# A minibinder against a MarR family transcriptional regulator

The target is a DNA-binding MarR family transcriptional regulator from Actinomycetes.

Target sequence: MNQQRQRVLDGLRELAAIQSELGRRYARSRQMHPTDAAAIVEIITAEEHGRPLTPARLAERIGLTTGATSILLNRLEDAGHIVRTRENSDRRIVTLHSTPDIRADADDYYEPLAHRLDAALHDHSPAELALIEATVDRLRSTINAYLEDPR

Starting binder sequence: LPLKLTPENREQFVSLSDDPEMQEVLAEFADGFEELLELTGGNVSEKDFKNFVQDFFSEDEEFLDHEDEYLKAKVEIFEEMR

Folding the sequences together gives this model.
């Protein structure tokens, strides 16, 4: 293994662990169960990417059973954080959407960090940013392909 | 007062279909519902049950085409088994 490539991969693993810790801190700041906060962030993120989650997909993402997922979603809906929506299309699918209030709350928590991360990237050239973006996309695609392999 | 699926009620529910693949889906549904009852202490409202059905079958093409009819049939089956 090339030492530099190993350092890149190690850094990415550490970054993922730090992102998980950030999510737990969000949960504590809102006196929210960590799993509830994780679900909210997953739902918001999926919406931002134009691919809202179904309850079945959420259960897989956060590692919950179907019964536990339903209880979690009921709790989030009762708290006014999410809604279940039936897509009105050729195939009607139940999808999960965040409410404006919880989106604003999550934005308020994460916006100061987002500004600092943007500043950390400020001195990169467009070519350097393009290389970073392409590398991240390639690694994400490689991991996703590995996970979709039915082994 | 918690409710539990009895072995007889569970078997009756799974046997509503003679298709082995559907029987497996119905068994998974029964397992999930039993968990819901356990986690709620048997306090599952009609709304909570409807939500569970929707969550479980959220990507099921058959459910998505006839959701209200399918949901009603499932609720009536479980209520008759009580």
């Amino acid at each position: 293994m090339n030492q530099q490539r190993q350092r890149v991969l190690d850094g990415l693993r550490e970054l993922a662990a730090i992102q998980s810790e950030l999510g737990r801190r969000y949960a504590r700041s809102r006196q929210m169960h960590p799993t509830d906060a994780a679900a909210i962030v997953e739902i918001i993120t999926a919406e931002e990417h134009g691919r809202p989650l179904t309850p079945a997909r959420l259960a897989e993402r956060i590692g919950l059973t179907t019964g536990a997922t339903s209880i979690l979603l009921n709790r989030l809906e009762d708290a006014g954080h999410i809604v279940r929506t039936r897509e009105n299309s050729d195939r009607r699918i139940v999808t999960l959407h965040s409410t404006p209030d919880i989106r604003a709350d999550a934005d308020d928590y994460y916006e100061p960090l987002a500004h600092r991360l943007d500043a950390a990237l400020h001195d990169h050239s467009p070519a350097e940013l393009a290389l970073i973006e392409a590398t991240v996309d390639r690694l994400r695609s490689t991991i996703n392909a590995y996970l979709e392999d039915p082994r | 007062l918690p409710l539990k699926l009895t072995p007889e009620n569970r078997e009756q529910f799974v046997s509503l279909s003679d298709d082995p693949e559907m029987q497996e889906v119905l068994a998974e549904f029964a397992d999930g519902f039993e968990e819901l009852l356990e986690l709620t202490g048997g306090n599952v409202s009609e709304k909570d049950f409807k939500n569970f059905v929707q969550d479980f079958f959220s990507e099921d093409e058959e459910f998505l085409d006839h959701e209200d009819e399918y949901l009603k049939a499932k609720v009536e089956i479980f209520e008759e088994m009580r």

However plausible they look, all structures and binding effects here are computed predictions, not measurements.

## The binder's helices against the target's T65 to S70 stretch and R92

Q: If F52G were adopted in the binder, would it be worth keeping for binding purposes?

A: No, predicted binding declines sharply against the reference, meaning the best design so far, here the starting one. F52, in binder helix 3, rests against target G67 and S70. Glycine removes the ring, and no reliable complex emerges. The ring probably covers the surface these small residues leave open, and glycine may also loosen the helix.

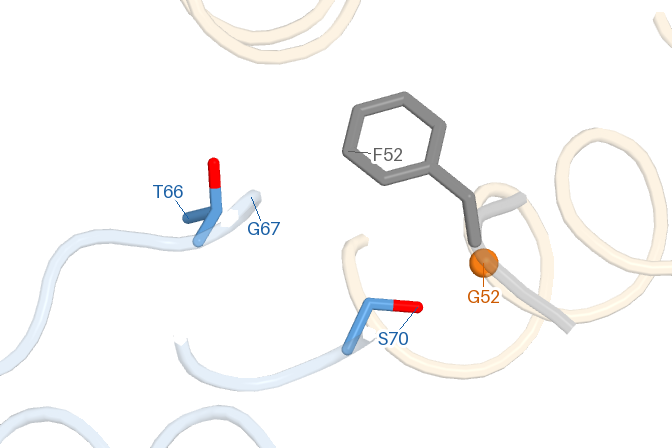
F52G is laid onto the earlier pose near target T66, G67 and S70, with the old side chain gray, the new residue orange and target residues blue. These views use one predicted model apiece and draw its polar contacts as dashes; the discussion ignores those that don't recur across predictions.

Q: Is E35M+F56S likely to make the binder stickier toward the target?

A: No, it is predicted to be less sticky. In the reference, binder E35 in helix 2 hydrogen-bonds to target T65 and the backbone of G67, while binder F56 in helix 3 lies against target T66. Methionine is a poor hydrogen-bonding partner and serine offers little packing surface. Either loss could matter, but the variant's placement is too uncertain to tell.

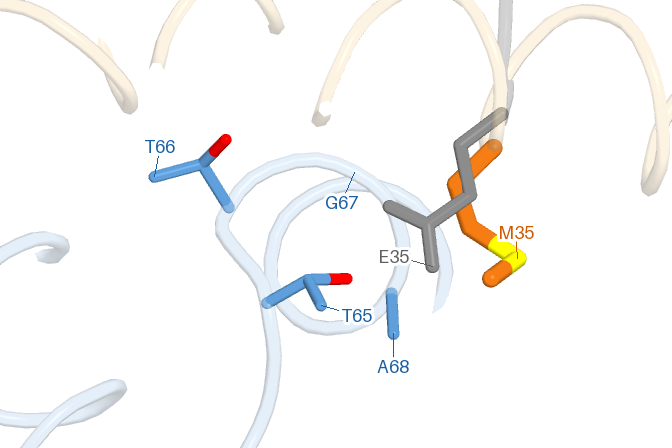
E35M is shown with target T65, T66, G67 and A68.

Q: Is binding to the target preserved in the E61D+L64I variant?

A: Yes, predicted binding is essentially preserved, and the reference stays. Both positions lie in binder helix 4. D61 touches target R92, whereas E61 has no steady partner. I64 keeps the leucine's packing against that arginine but loses its backbone hydrogen bond. This region appears to tolerate conservative changes.

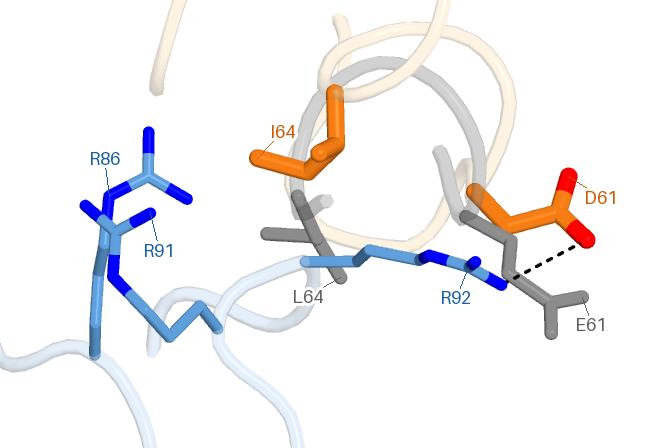
L64I and E61D appear with target R86, R91 and R92, the old binder laid onto the new pose.

Q: Would the F52I+E59F variant be expected to bind less well than the reference?

A: Yes, weaker binding is predicted, and the binder finds no dependable position. Isoleucine replaces the flat ring over target G67 and S70 with a branched chain. Phenylalanine, in the binder loop after helix 3, cannot reproduce E59's hydrogen bond to target T54 or its salt bridge with target R57. The two effects cannot be separated.

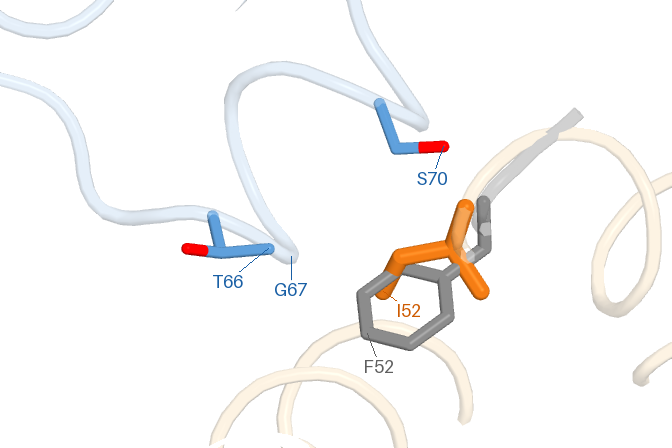
F52I is shown beside target T66, G67 and S70.

Q: Does E35H+E61Q retain, exceed or fall short of the reference's predicted binding?

A: It is predicted to retain it, and is not carried forward. Binder H35 still touches and hydrogen-bonds to target T65, although the bond to the target's G67 backbone is gone. Binder Q61 picks up contact with target R92. A polar partner for T65 may therefore be enough, even without a negative charge.

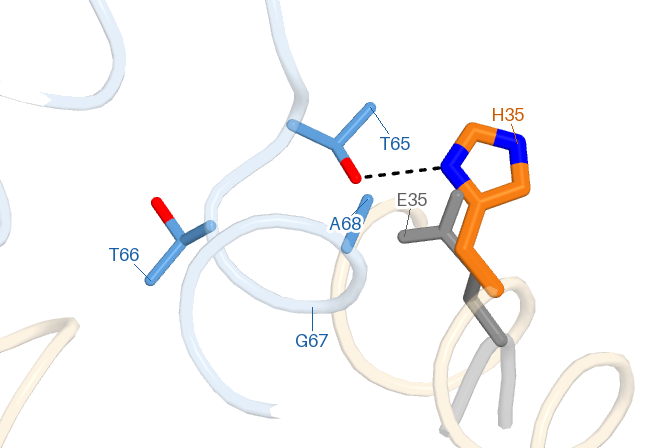
E35H appears with target T65, T66, G67 and A68.

## Binder helix 3, the adjoining loop and their flanks

Q: Would D55F+L64S be worth keeping for the sake of binding?

A: No, computed binding falls steeply, with no credible bound arrangement. D55, in binder helix 3, sits against target P55 and S70, hydrogen-bonds to that serine and forms a salt bridge with target R84. Phenylalanine adds bulk and can make neither polar interaction. That is a plausible cause, although L64S also shrinks the side chain lying against target R92.

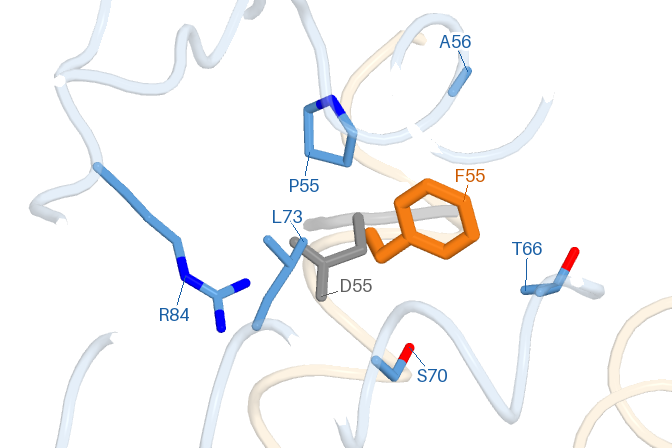
D55F is shown among target P55, A56, T66, S70, L73 and R84.

Q: Is S58K likely to make the binder stickier?

A: No, it is predicted to be far less sticky. S58, in the binder loop, tucks against target P55 and hydrogen-bonds to the backbone of target A56. With lysine, the complex cannot be modelled with confidence. A serine bonded to backbone implies a close approach, which probably leaves little room for a long, charged chain.

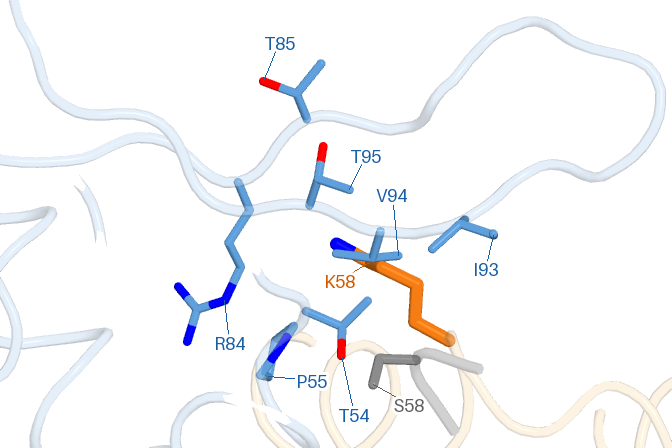
S58K is laid onto the earlier pose among target T54, P55, R84, T85, I93, V94 and T95.

Q: Is binding preserved in the G32S+N51D variant?

A: No, predicted binding is reduced, and the binder's placement becomes uncertain. G32, in binder helix 2, only grazes target T66 and G67. N51, in helix 3, hydrogen-bonds to target N74 and leans on target R84. Aspartate gives up the amide's hydrogen-bond donor and brings a negative charge near target E77, while serine may crowd the glycine site. Either could be responsible.

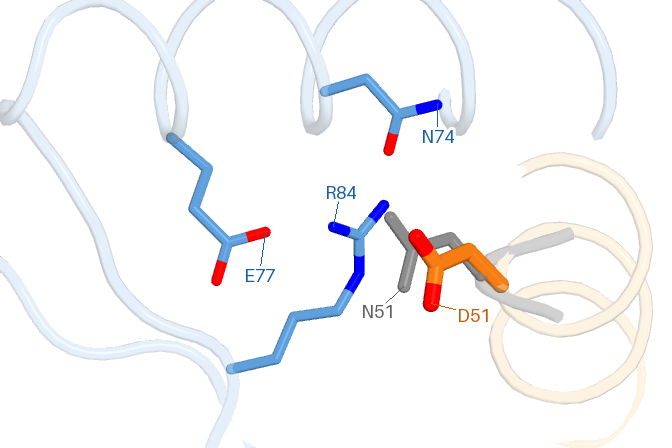
N51D is shown with target N74, E77 and R84.

Q: Is E35F+E59V predicted to bind less well than the reference?

A: Yes, weaker binding is expected, with no trustworthy pose. Both binder glutamates hydrogen-bond to target threonines, E35 to T65 and E59 to T54, and E59 also pairs with target R57. Hydrophobic replacements cannot serve these polar partners, which may explain the decline without showing which mutation costs more.

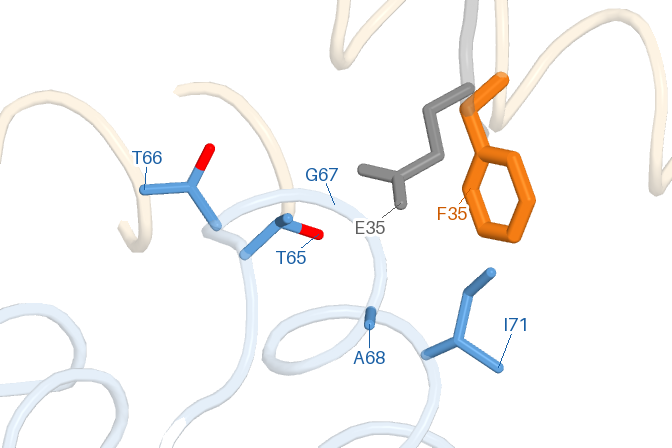
E35F appears beside target T65, T66, G67, A68 and I71.

Q: Does L64R match, exceed or fall short of the reference's computed binding?

A: It matches it in the prediction, so the reference is unchanged. In binder helix 4, arginine packs against target R92 as leucine does and also reaches target I93, but the backbone hydrogen bond to R92 is lost. Its long aliphatic stem probably stands in for leucine.

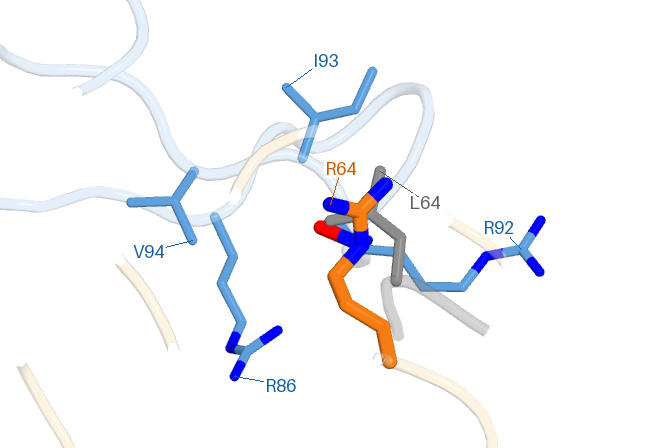
L64R is shown with target R86, R92, I93 and V94.

Q: If D48M were adopted, would it be worth keeping?

A: Yes, predicted binding improves, and this variant becomes the reference. Position 48, in binder helix 3, only brushes target N74 with either side chain. The changes appear elsewhere: binder E61 gains contact with target R91 and a hydrogen bond to the target's R92 backbone, while binder L64 trades packing against R92 for a backbone hydrogen bond to target R86. Methionine may stabilize the helix better than aspartate, but its own contacts do not explain the gain.

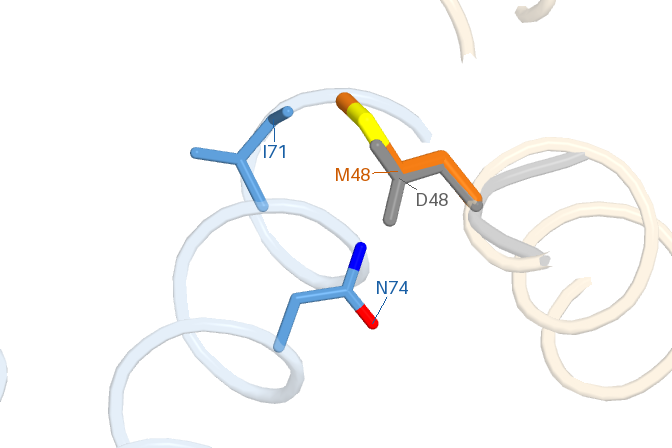
D48M is shown near target I71 and N74.

Q: Is S58Q+E59D likely to make the binder stickier toward the target?

A: No, the modelled variant is less sticky. The binder loop lets go of target T54, P55, A56, R57 and V94, leaving Q58 just skimming target R86 and R92, and D59 skimming R92. Binder D55 also loses its hold on target S70. New contacts, including a salt bridge from binder K47 to target E77, do not make up the difference. The altered loop seems to shift how the binder sits.

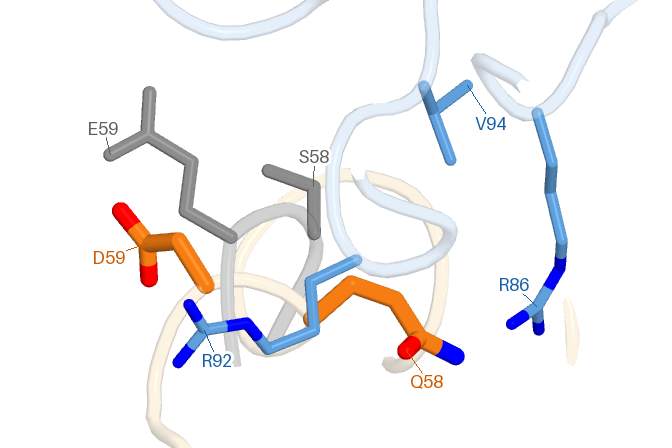
S58Q and E59D appear with target R86, R92 and V94, the old binder laid onto the new pose.

Q: Does the N51R+D65T variant preserve binding?

A: No, predicted binding is greatly reduced, and no convincing complex forms. Binder N51's compact amide, bonded to target N74, gives way to a long positive chain that target R84 might repel. In binder helix 4, D65T removes the charge that pairs with target R92. This variant does not separate their contributions.

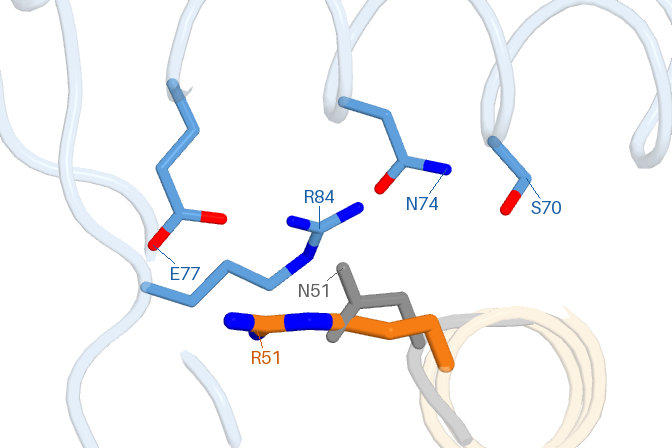
N51R is shown among target S70, N74, E77 and R84.

## Outlying binder positions and the contact face

Q: Would A73G+E76K be expected to bind less well than the reference?

A: No, better binding is predicted, and both mutations join D48M in the reference. Neither position, both in binder helix 4, has a lasting target contact before or after. Elsewhere, binder F52 gains packing against target T66, and binder E61 loses a salt bridge with target R91. An indirect effect on the binder's shape or charge is possible, but the contacts leave the cause open.

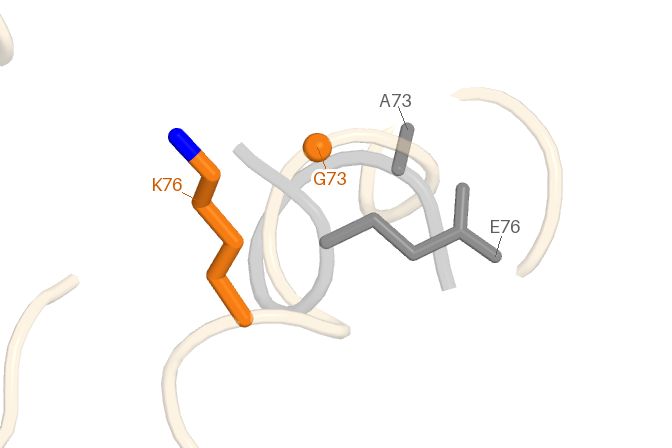
A73G and E76K are shown, with no target residue close enough to draw.

Q: Does M48N+F56N retain, exceed or fall short of the reference's modelled binding?

A: It is predicted to fall far short. Both asparagines in binder helix 3 make new hydrogen bonds, N48 to target N74 and N56 to the backbone of target T66, a residue it still touches. Yet packing is lost between binder F52 and target G67, binder D55 and target S70, and binder S58 and target P55. Added hydrogen bonds apparently cannot replace the snug fit seen with the larger hydrophobic residues.

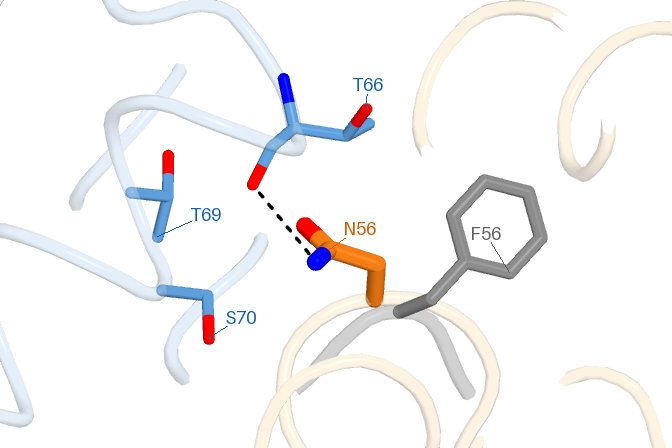
F56N appears with target T66, T69 and S70.

Q: Would L39Q+S58Y be worth adopting for binding purposes?

A: No, computed binding drops heavily, and the bound position is unresolved. L39, in binder helix 2, covers target A68 and I71, a nonpolar patch that should suit glutamine less well. Tyrosine puts a large ring where binder S58 nestles against target P55 and A56. Crowding there would agree with the lysine and glutamine variants at 58, though L39Q may contribute.

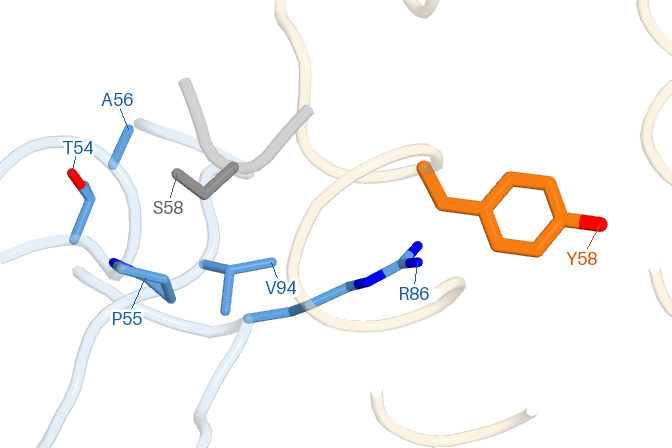
S58Y is laid onto the earlier pose near target T54, P55, A56, R86 and V94.

Q: Is D65E likely to make the binder stickier?

A: No, predicted binding is about the same, and the reference keeps D65. The longer acid in binder helix 4 loses the salt bridge with target R92 and hardly meets that residue, while binder E35 loses packing against target G67. This suggests the salt bridge is dispensable, as ion pairs exposed to water often are.

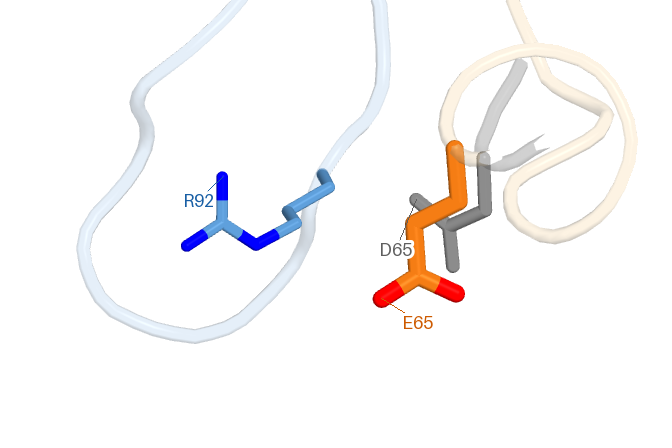
D65E is shown beside target R92.

Q: Is binding preserved with E59D alone?

A: No, it is predicted to weaken. In the reference, binder loop residue E59 hydrogen-bonds to target T54 and packs against both T54 and A56. Aspartate keeps only the packing with T54. Binder L64 also loses its contacts with target R86, and binder E35 its packing against target G67. Because the charge is unchanged, glutamate's extra reach is probably what matters.

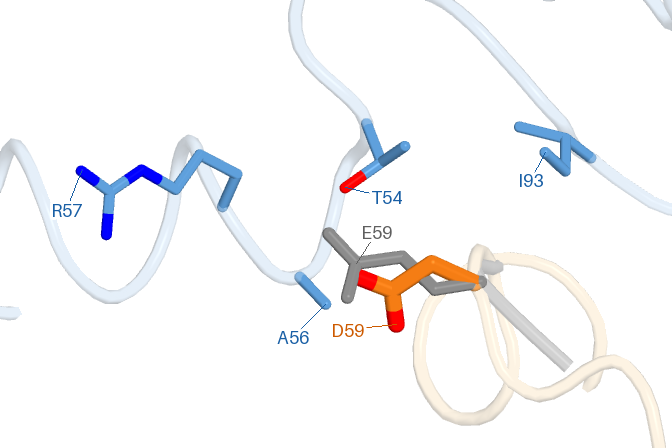
E59D appears with target T54, A56, R57 and I93.

Q: Is A27R+K74L predicted to bind less well than the reference?

A: No, better binding is expected, and the pair is carried forward. Binder positions 27, in helix 2, and 74, in helix 4, make no persistent target contact in either form. Binder T40 gains packing against target I71, and binder Q54 against target V94. Backbone hydrogen bonds from binder S58 to target V94 and from binder L64 to target R86 disappear. The helices may settle differently, but neither mutation can be credited alone.

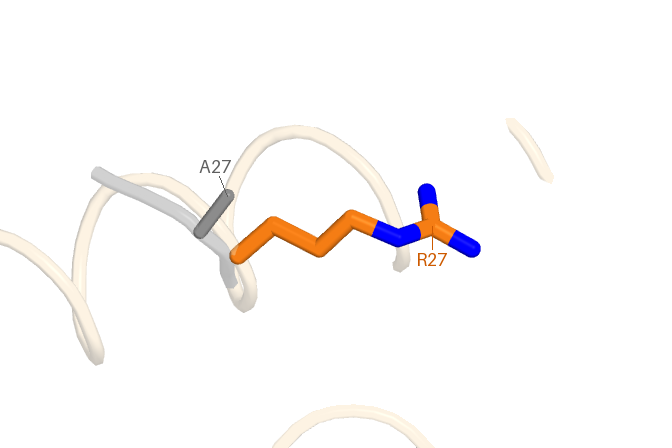
A27R is shown, with no target residue near enough to draw.

## The whole interface

The best design overall carries A27R+D48M+A73G+K74L+E76K. It is predicted to bind far better than the starting design, and its interface is modelled with confidence.

Final binder sequence: LPLKLTPENREQFVSLSDDPEMQEVLREFADGFEELLELTGGNVSEKMFKNFVQDFFSEDEEFLDHEDEYLKGLVKIFEEMR

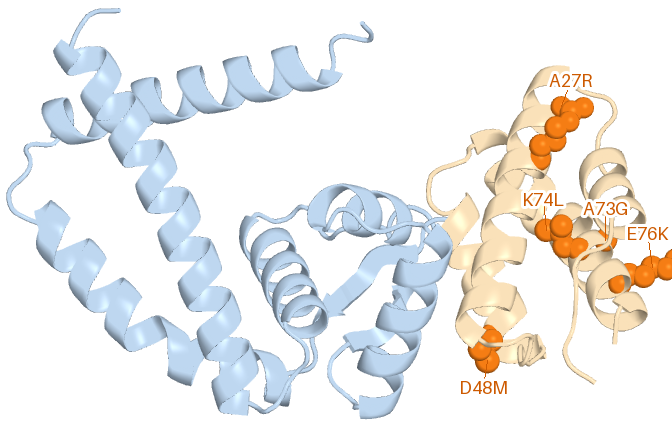
The final complex has the target in pale blue and the binder in pale orange, with side chains that differ from the start as orange spheres.

The predictions favor keeping the central contacts of binder helix 3. These are aromatic rings at 52 and 56 over the target's T66, G67 and S70 surface, an aspartate at 55 for target S70 and R84, and a neutral amide at 51 for target N74. In the binder loop, they favor a small serine at 58 against target P55 and A56, and a glutamate at 59 long enough to bond with target T54. Helix 2 adds leucines at 36 and 39 for the target's A68 and I71 patch, and a hydrogen-bonding side chain at 35 for target T65. Single mutations support the preferences at 52, 58 and 59; the others rest on paired mutations or contacts alone.

The changes to avoid are bulk at binder position 58, a shorter acid at 59, loss of the aromatic rings, and hydrophobic replacements for the central polar contacts. Binder positions 61, 64 and 65, near target R92, accept some substitutions with little predicted effect. Every predicted gain comes from positions with little or no direct target contact, so the favored approach is to preserve the contact face and vary the helical positions around it.